The target was the DUF3958 domain-containing protein of Bacillus manliponensis.

Target sequence: MNCDTEQKMNELNNKLQTISEEQRHNQFAIQKQEQRELALDQLKNQGRRVFDRVLETWYKDKELGHSFLDMRQDVQHTERKLTLELENEKEALRQEKKRLEDREHELYYERKKLSSEVKS

Starting nanobody, numbered sequentially along the chain: QVQLQESGGGLVQAGGSLRLSCAASEHIPGIIIAGWFRQAPGKEREFVAAILWALGSAYYADSVKGRFTISRDNAKRTQYLQMSSLKPEDTAVYYCAAFSLLNPANPDDVEDYWGQGTQVTVSS

All structures and binding effects described here were predicted by computation, and none was measured.

## Step 1: I32L/L52V/V110I

Following I32L/L52V/V110I, the binder was predicted to hold the target less tightly than the starting design, which remained the incumbent. The replacements exchanged one aliphatic side chain for another in each of CDR1, CDR2 and CDR3, altering branching or size while preserving hydrophobicity. Neither design could be placed reliably on the target, so no contact could account for the loss.

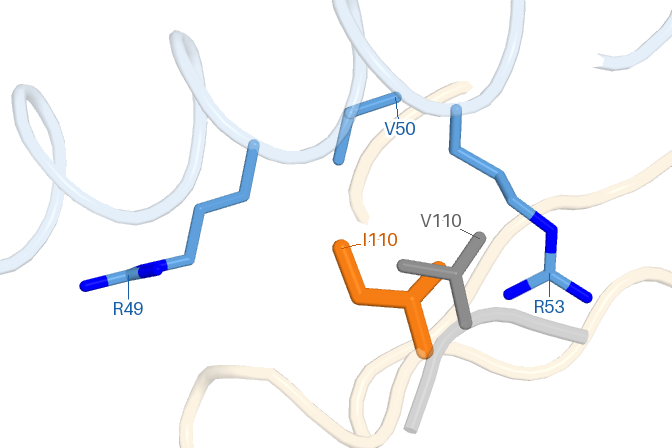
V110I near target Arg49, Val50 and Arg53, with the old side chain in gray, the new one in orange and target residues in blue. Only one of the repeated predictions is pictured each time, with dashes for its possible hydrogen bonds; the description keeps to bonds found in a majority of the models.

## Step 2: L55P/F99E/L101P

Carrying L55P/F99E/L101P, the nanobody was probably a weaker binder than the incumbent, and was set aside. Prolines in CDR2 and CDR3 restricted the backbone and removed its amide hydrogens at those positions, while an acid displaced the aromatic ring of binder Phe99. Any of these changes might have been costly, but the binding mode was too uncertain to distinguish them.

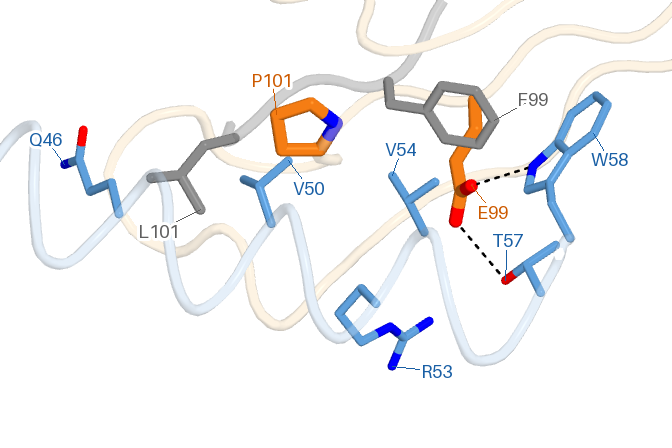
F99E/L101P with target Gln46, Val50, Arg53, Val54 and Trp58.

## Step 3: L52W/P107D

The next pair, L52W/P107D, tended to leave predicted binding about where it was, and the incumbent was kept. It placed a large indole in CDR2 and exchanged a rigid CDR3 proline for a charged residue. With no dependable model of the complex, it was unclear whether both replacements were tolerated or their effects cancelled.

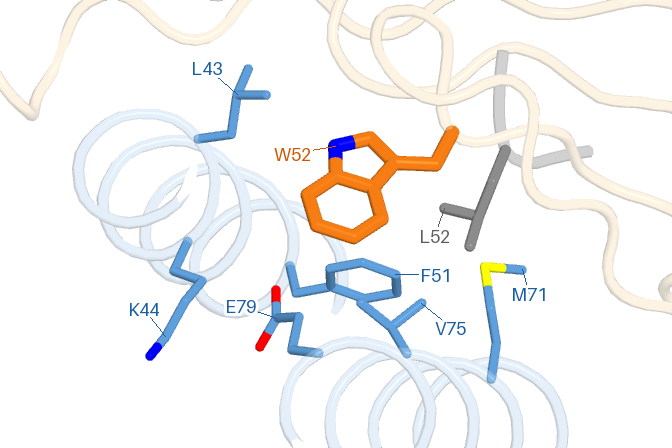
L52W with target Phe51, Met71 and Val75 among the residues drawn.

## Step 4: I33T/Y59L

I33T/Y59L in the binder was expected to lower affinity for the target, and was not retained. Threonine made position 33 in CDR1 smaller and more polar, and leucine deprived position 59 in CDR2 of its ring and hydroxyl. The placement of the nanobody remained uncertain, leaving the decline without a structural explanation.

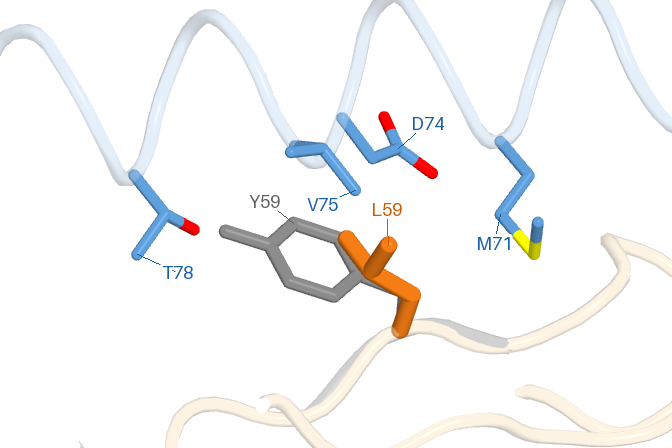
Y59L near target Met71, Asp74, Val75 and Thr78, with the old binder laid onto the new pose.

## Step 5: L52I

Once L52I was in the sequence, predicted affinity was essentially unchanged, and the incumbent stayed. Isoleucine has the volume of leucine but branches closer to the backbone. No contacts could be trusted, although this single replacement suggested that branching at binder position 52 mattered little in the starting background.

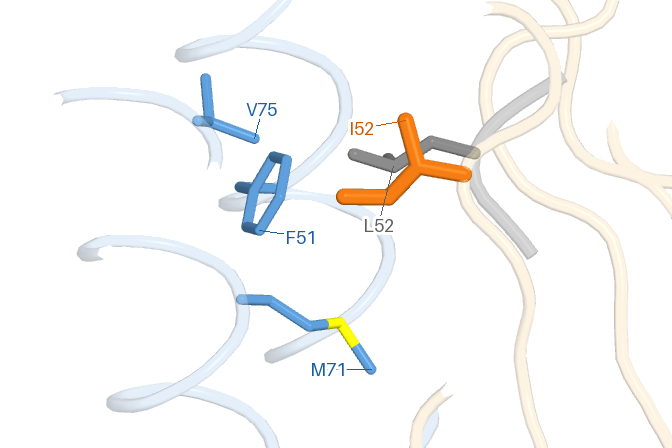
L52I beside target Phe51, Met71 and Val75.

## Step 6: Y59W/P107W

The computed effect of Y59W/P107W was unfavorable for binding, and the pair was discarded. One tryptophan enlarged an aromatic side chain in CDR2, and the other replaced a proline in CDR3. The added hydrophobic surface produced no well-defined complex, and neither replacement could be singled out as the cause.

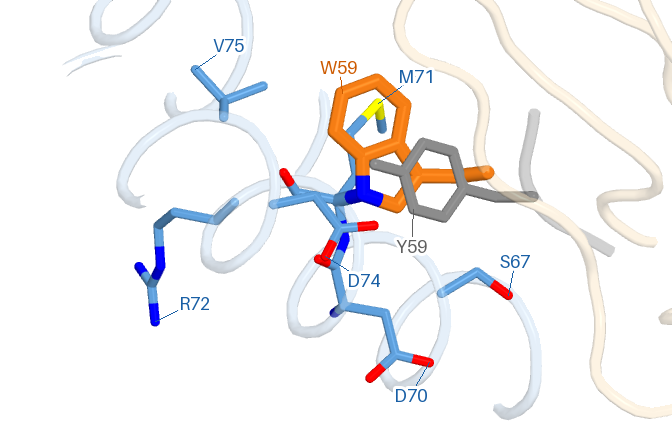
Y59W with target Ser67, Asp70, Met71 and Asp74 among the residues drawn.

## Step 7: I32L/L55A/Y59D

Following I32L/L55A/Y59D, the modelled binder gripped the target more weakly, so the incumbent stood. Besides a conservative exchange in CDR1, this step cut binder Leu55 back to a methyl group and put a negative charge at position 59. CDR2 thus lost considerable nonpolar surface, but without a credible pose the loss could not be tied to particular target residues.

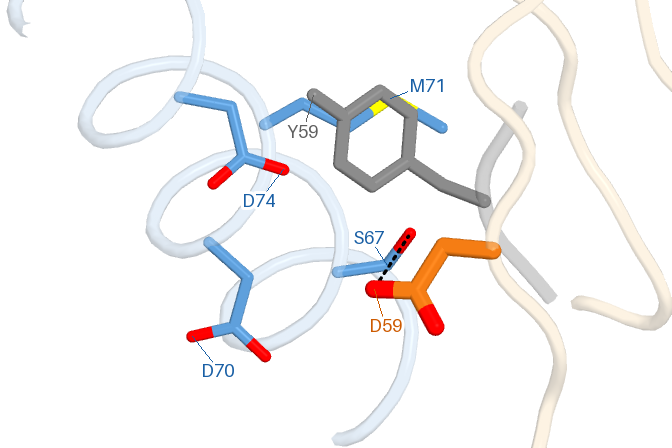
Y59D with target Ser67, Asp70, Met71 and Asp74.

## Step 8: L52A/Y59Q/V110L

With L52A/Y59Q/V110L, the design was predicted to be a poorer binder than the incumbent, and was dropped. Two CDR2 side chains became smaller or more polar, while one in CDR3 grew by a carbon. Both designs with a smaller residue at binder position 52 had now fared worse, which hinted at a need for bulk there. Each carried other replacements, however, and neither gave interpretable contacts.

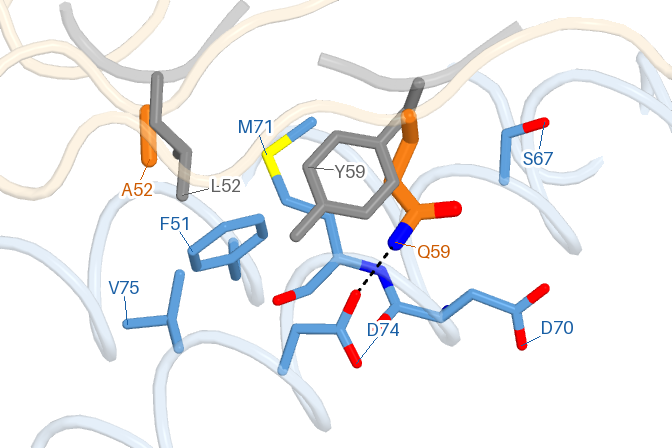
L52A/Y59Q with target Phe51, Ser67, Asp70, Met71, Asp74 and Val75.

## Step 9: I32K/I33V

The combination I32K/I33V tended to worsen predicted binding and was not carried forward. It altered adjacent isoleucines in CDR1, giving the first a positive charge and shortening the second. Both changes would make the loop less hydrophobic, but the models did not establish what it faced on the target.

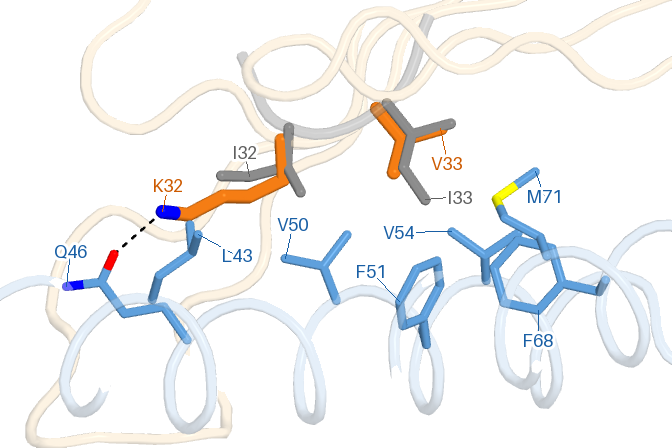
I32K/I33V with target Gln46, Val50, Phe51, Phe68 and Met71 among the residues drawn.

## Step 10: Y59L/P104T/V110I

Y59L/P104T/V110I was expected to reduce affinity, and the incumbent was again kept. Leucine at binder position 59 and isoleucine at 110 had each appeared in an earlier combination, and threonine now relaxed a proline constraint in CDR3. The orientation on the target was still unresolved, and the three effects could not be separated.

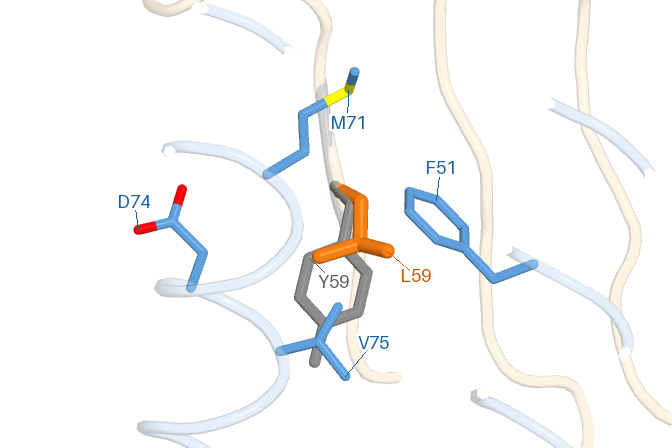
Y59L near target Phe51, Met71, Asp74 and Val75, with the old binder laid onto the new pose.

## Step 11: I32L/I33M/V110D

Once I32L/I33M/V110D had been introduced, computed affinity was lower, and the variant was set aside. The CDR1 residues stayed hydrophobic but lost their branching next to the backbone, whereas binder Val110 became an acid. Burying a carboxylate without a partner is costly, though no reliable structure showed whether that happened here.

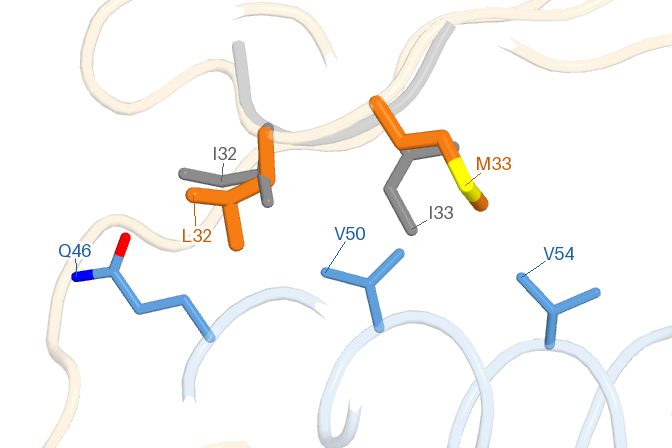
I32L/I33M near target Gln46, Val50 and Val54, with the old binder laid onto the new pose.

## Step 12: I32Y/A50V/L101Q

The predicted effect of I32Y/A50V/L101Q was roughly neutral for binding, leaving the starting design as incumbent. The binder gained an aromatic ring in CDR1, a little bulk in CDR2 and a polar amide in CDR3. Its position on the target was again indeterminate, so offsetting effects could not be excluded.

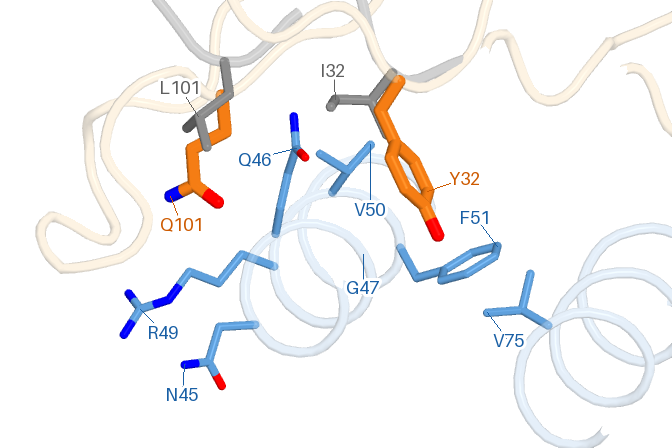
I32Y/L101Q with target Asn45, Gln46, Arg49, Val50 and Phe51 among the residues drawn.

## Step 13: L101N

Following L101N, the nanobody was predicted to bind far more tightly, and it became the incumbent. Whereas Leu101 in CDR3 had had no assignable partner, the complex now took on a defined arrangement, with binder Asn101 resting against Gln46 on a target helix.

Because this replacement was made alone, the gain could be credited to it. A short amide plausibly suited the polar glutamine better than leucine did, and it may also have favored a different loop conformation. Polarity alone might not have sufficed, since the longer glutamine had brought no gain in step 12, albeit alongside other replacements. One contact did not fully explain so large an effect.

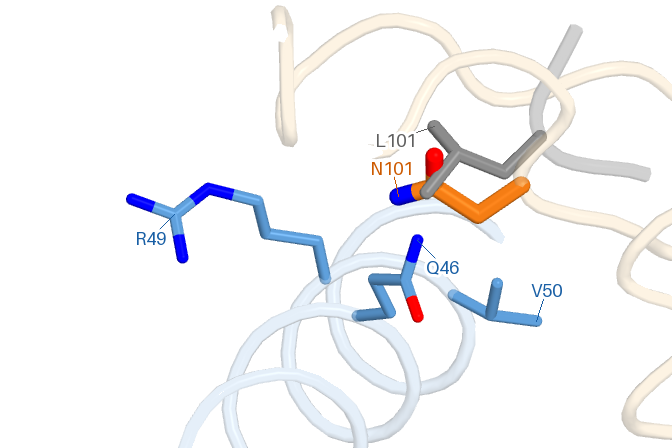
L101N with target Gln46, Arg49 and Val50.

## Step 14: Y59R/N103D

Carrying Y59R/N103D in addition to L101N, the design was probably a stronger binder, and it took over as incumbent. Binder Tyr59 in CDR2 had lain against target Asp70, Met71 and Asp74, with a hydrogen bond to Asp74. Arg59 formed salt bridges with both aspartates, stayed against Met71 and also reached Ser67. Binder position 103 made no persistent target contact before or after.

The surrounding interface shifted as well. Binder Ala50, Leu52 and Leu55 gained contacts with target Met71, Phe51 and Val75, respectively. Binder Ile33 lost its contacts with target Val50 and Met71, and the backbone of binder Tyr60 lost a hydrogen bond to Ser67.

Charge complementarity was the likeliest explanation, as arginine could span two acids a helical turn apart. The leucine, tryptophan, aspartate and glutamine tried earlier at position 59 all lacked this positive charge. Those variants had other replacements, however, and a contribution from N103D could not be ruled out.

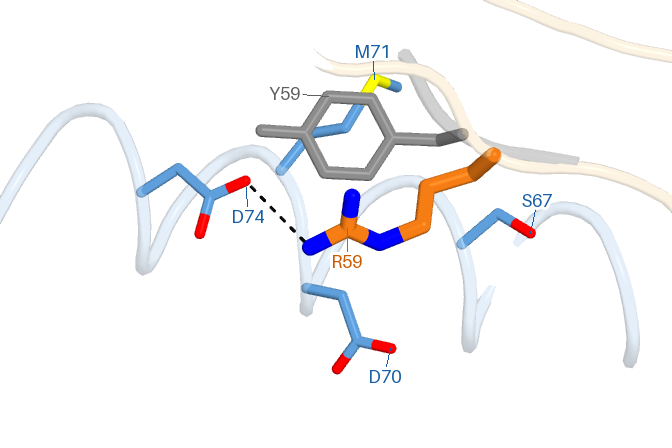
Y59R with target Ser67, Asp70, Met71 and Asp74.

## Step 15: I32L/L102P/A105L

The combination I32L/L102P/A105L tended to improve predicted binding, and it was adopted. Binder Leu32 leaned on target Val50 just as Ile32 had. In CDR3, positions 102 and 105 had lacked lasting contacts, and the new Pro102 and Leu105 only grazed target Gln46 and Gln42, respectively. Elsewhere, binder Pro107 came against target Asn45 and the backbone of binder Asp108 formed a hydrogen bond to Arg53, while binder Leu52 lost touch with Phe51.

These changes suggested that CDR3 had settled differently against the helix, perhaps stiffened by the proline, although no replacement was isolated. I32L had also appeared in three combinations predicted to weaken binding, so there was little basis for crediting it alone.

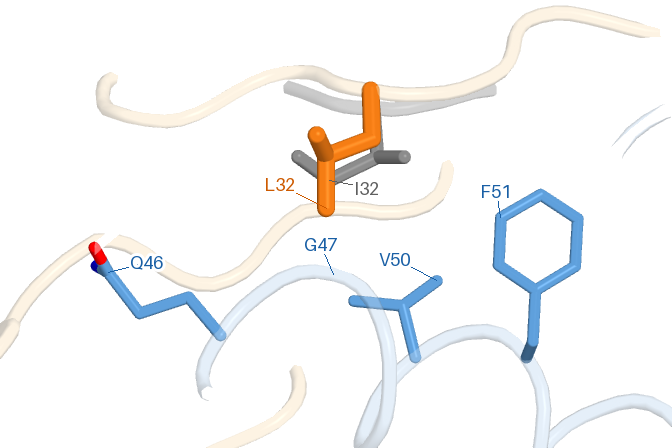
I32L with target Gln46, Gly47, Val50 and Phe51.

## The resulting design and the target's preferences

The best design overall carried I32L/Y59R/L101N/L102P/N103D/A105L. It was predicted to bind far better than the starting nanobody, through a confidently modelled interface.

Final sequence: QVQLQESGGGLVQAGGSLRLSCAASEHIPGILIAGWFRQAPGKEREFVAAILWALGSARYADSVKGRFTISRDNAKRTQYLQMSSLKPEDTAVYYCAAFSNPDPLNPDDVEDYWGQGTQVTVSS

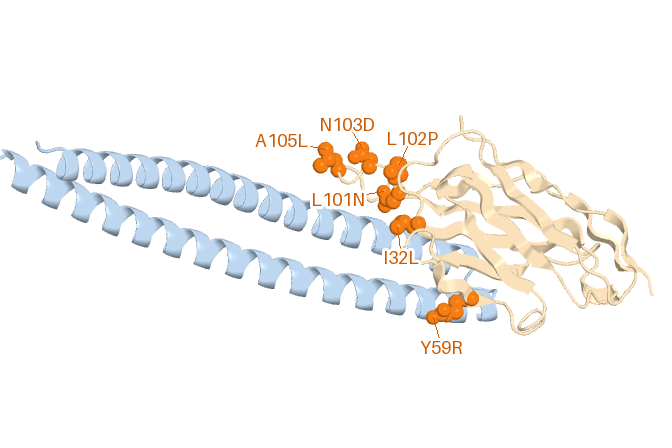
The whole final complex, with the target in pale blue, the binder in pale orange and side chains that differ from the start as orange spheres.

The predictions favored a hydrophobic center spread across the target's helices. Binder Leu32, Ile33, Phe99 and Val110 together covered target Val50, Phe51, Val54 and Phe68, while binder Ala50, Leu52 and Leu55 covered Met71 and Val75. The framework also took part, with binder Phe37, Arg45 and Trp114 against target Trp58, and binder Phe47 against Leu64 and Phe68.

Around that center, the models favored matched polar side chains. The best-supported choice was asparagine at binder position 101, which in the final complex was hydrogen-bonded to target Gln46 through both its side chain and its backbone. Next came arginine at binder position 59, facing target Asp70 and Asp74. The unchanged binder Asp108 supplied a further salt bridge, to target Arg49.

The predictions argued against shrinking the nonpolar residues at binder positions 33, 52 and 55, placing charges at 32, 99 or 110, or presenting an acid at 59 to the target's aspartates. These cautions were tentative, since they came from combined replacements in uncertain complexes. Binder Asp62 also remained close to the like-charged target Glu63, a possible repulsion that no step tested.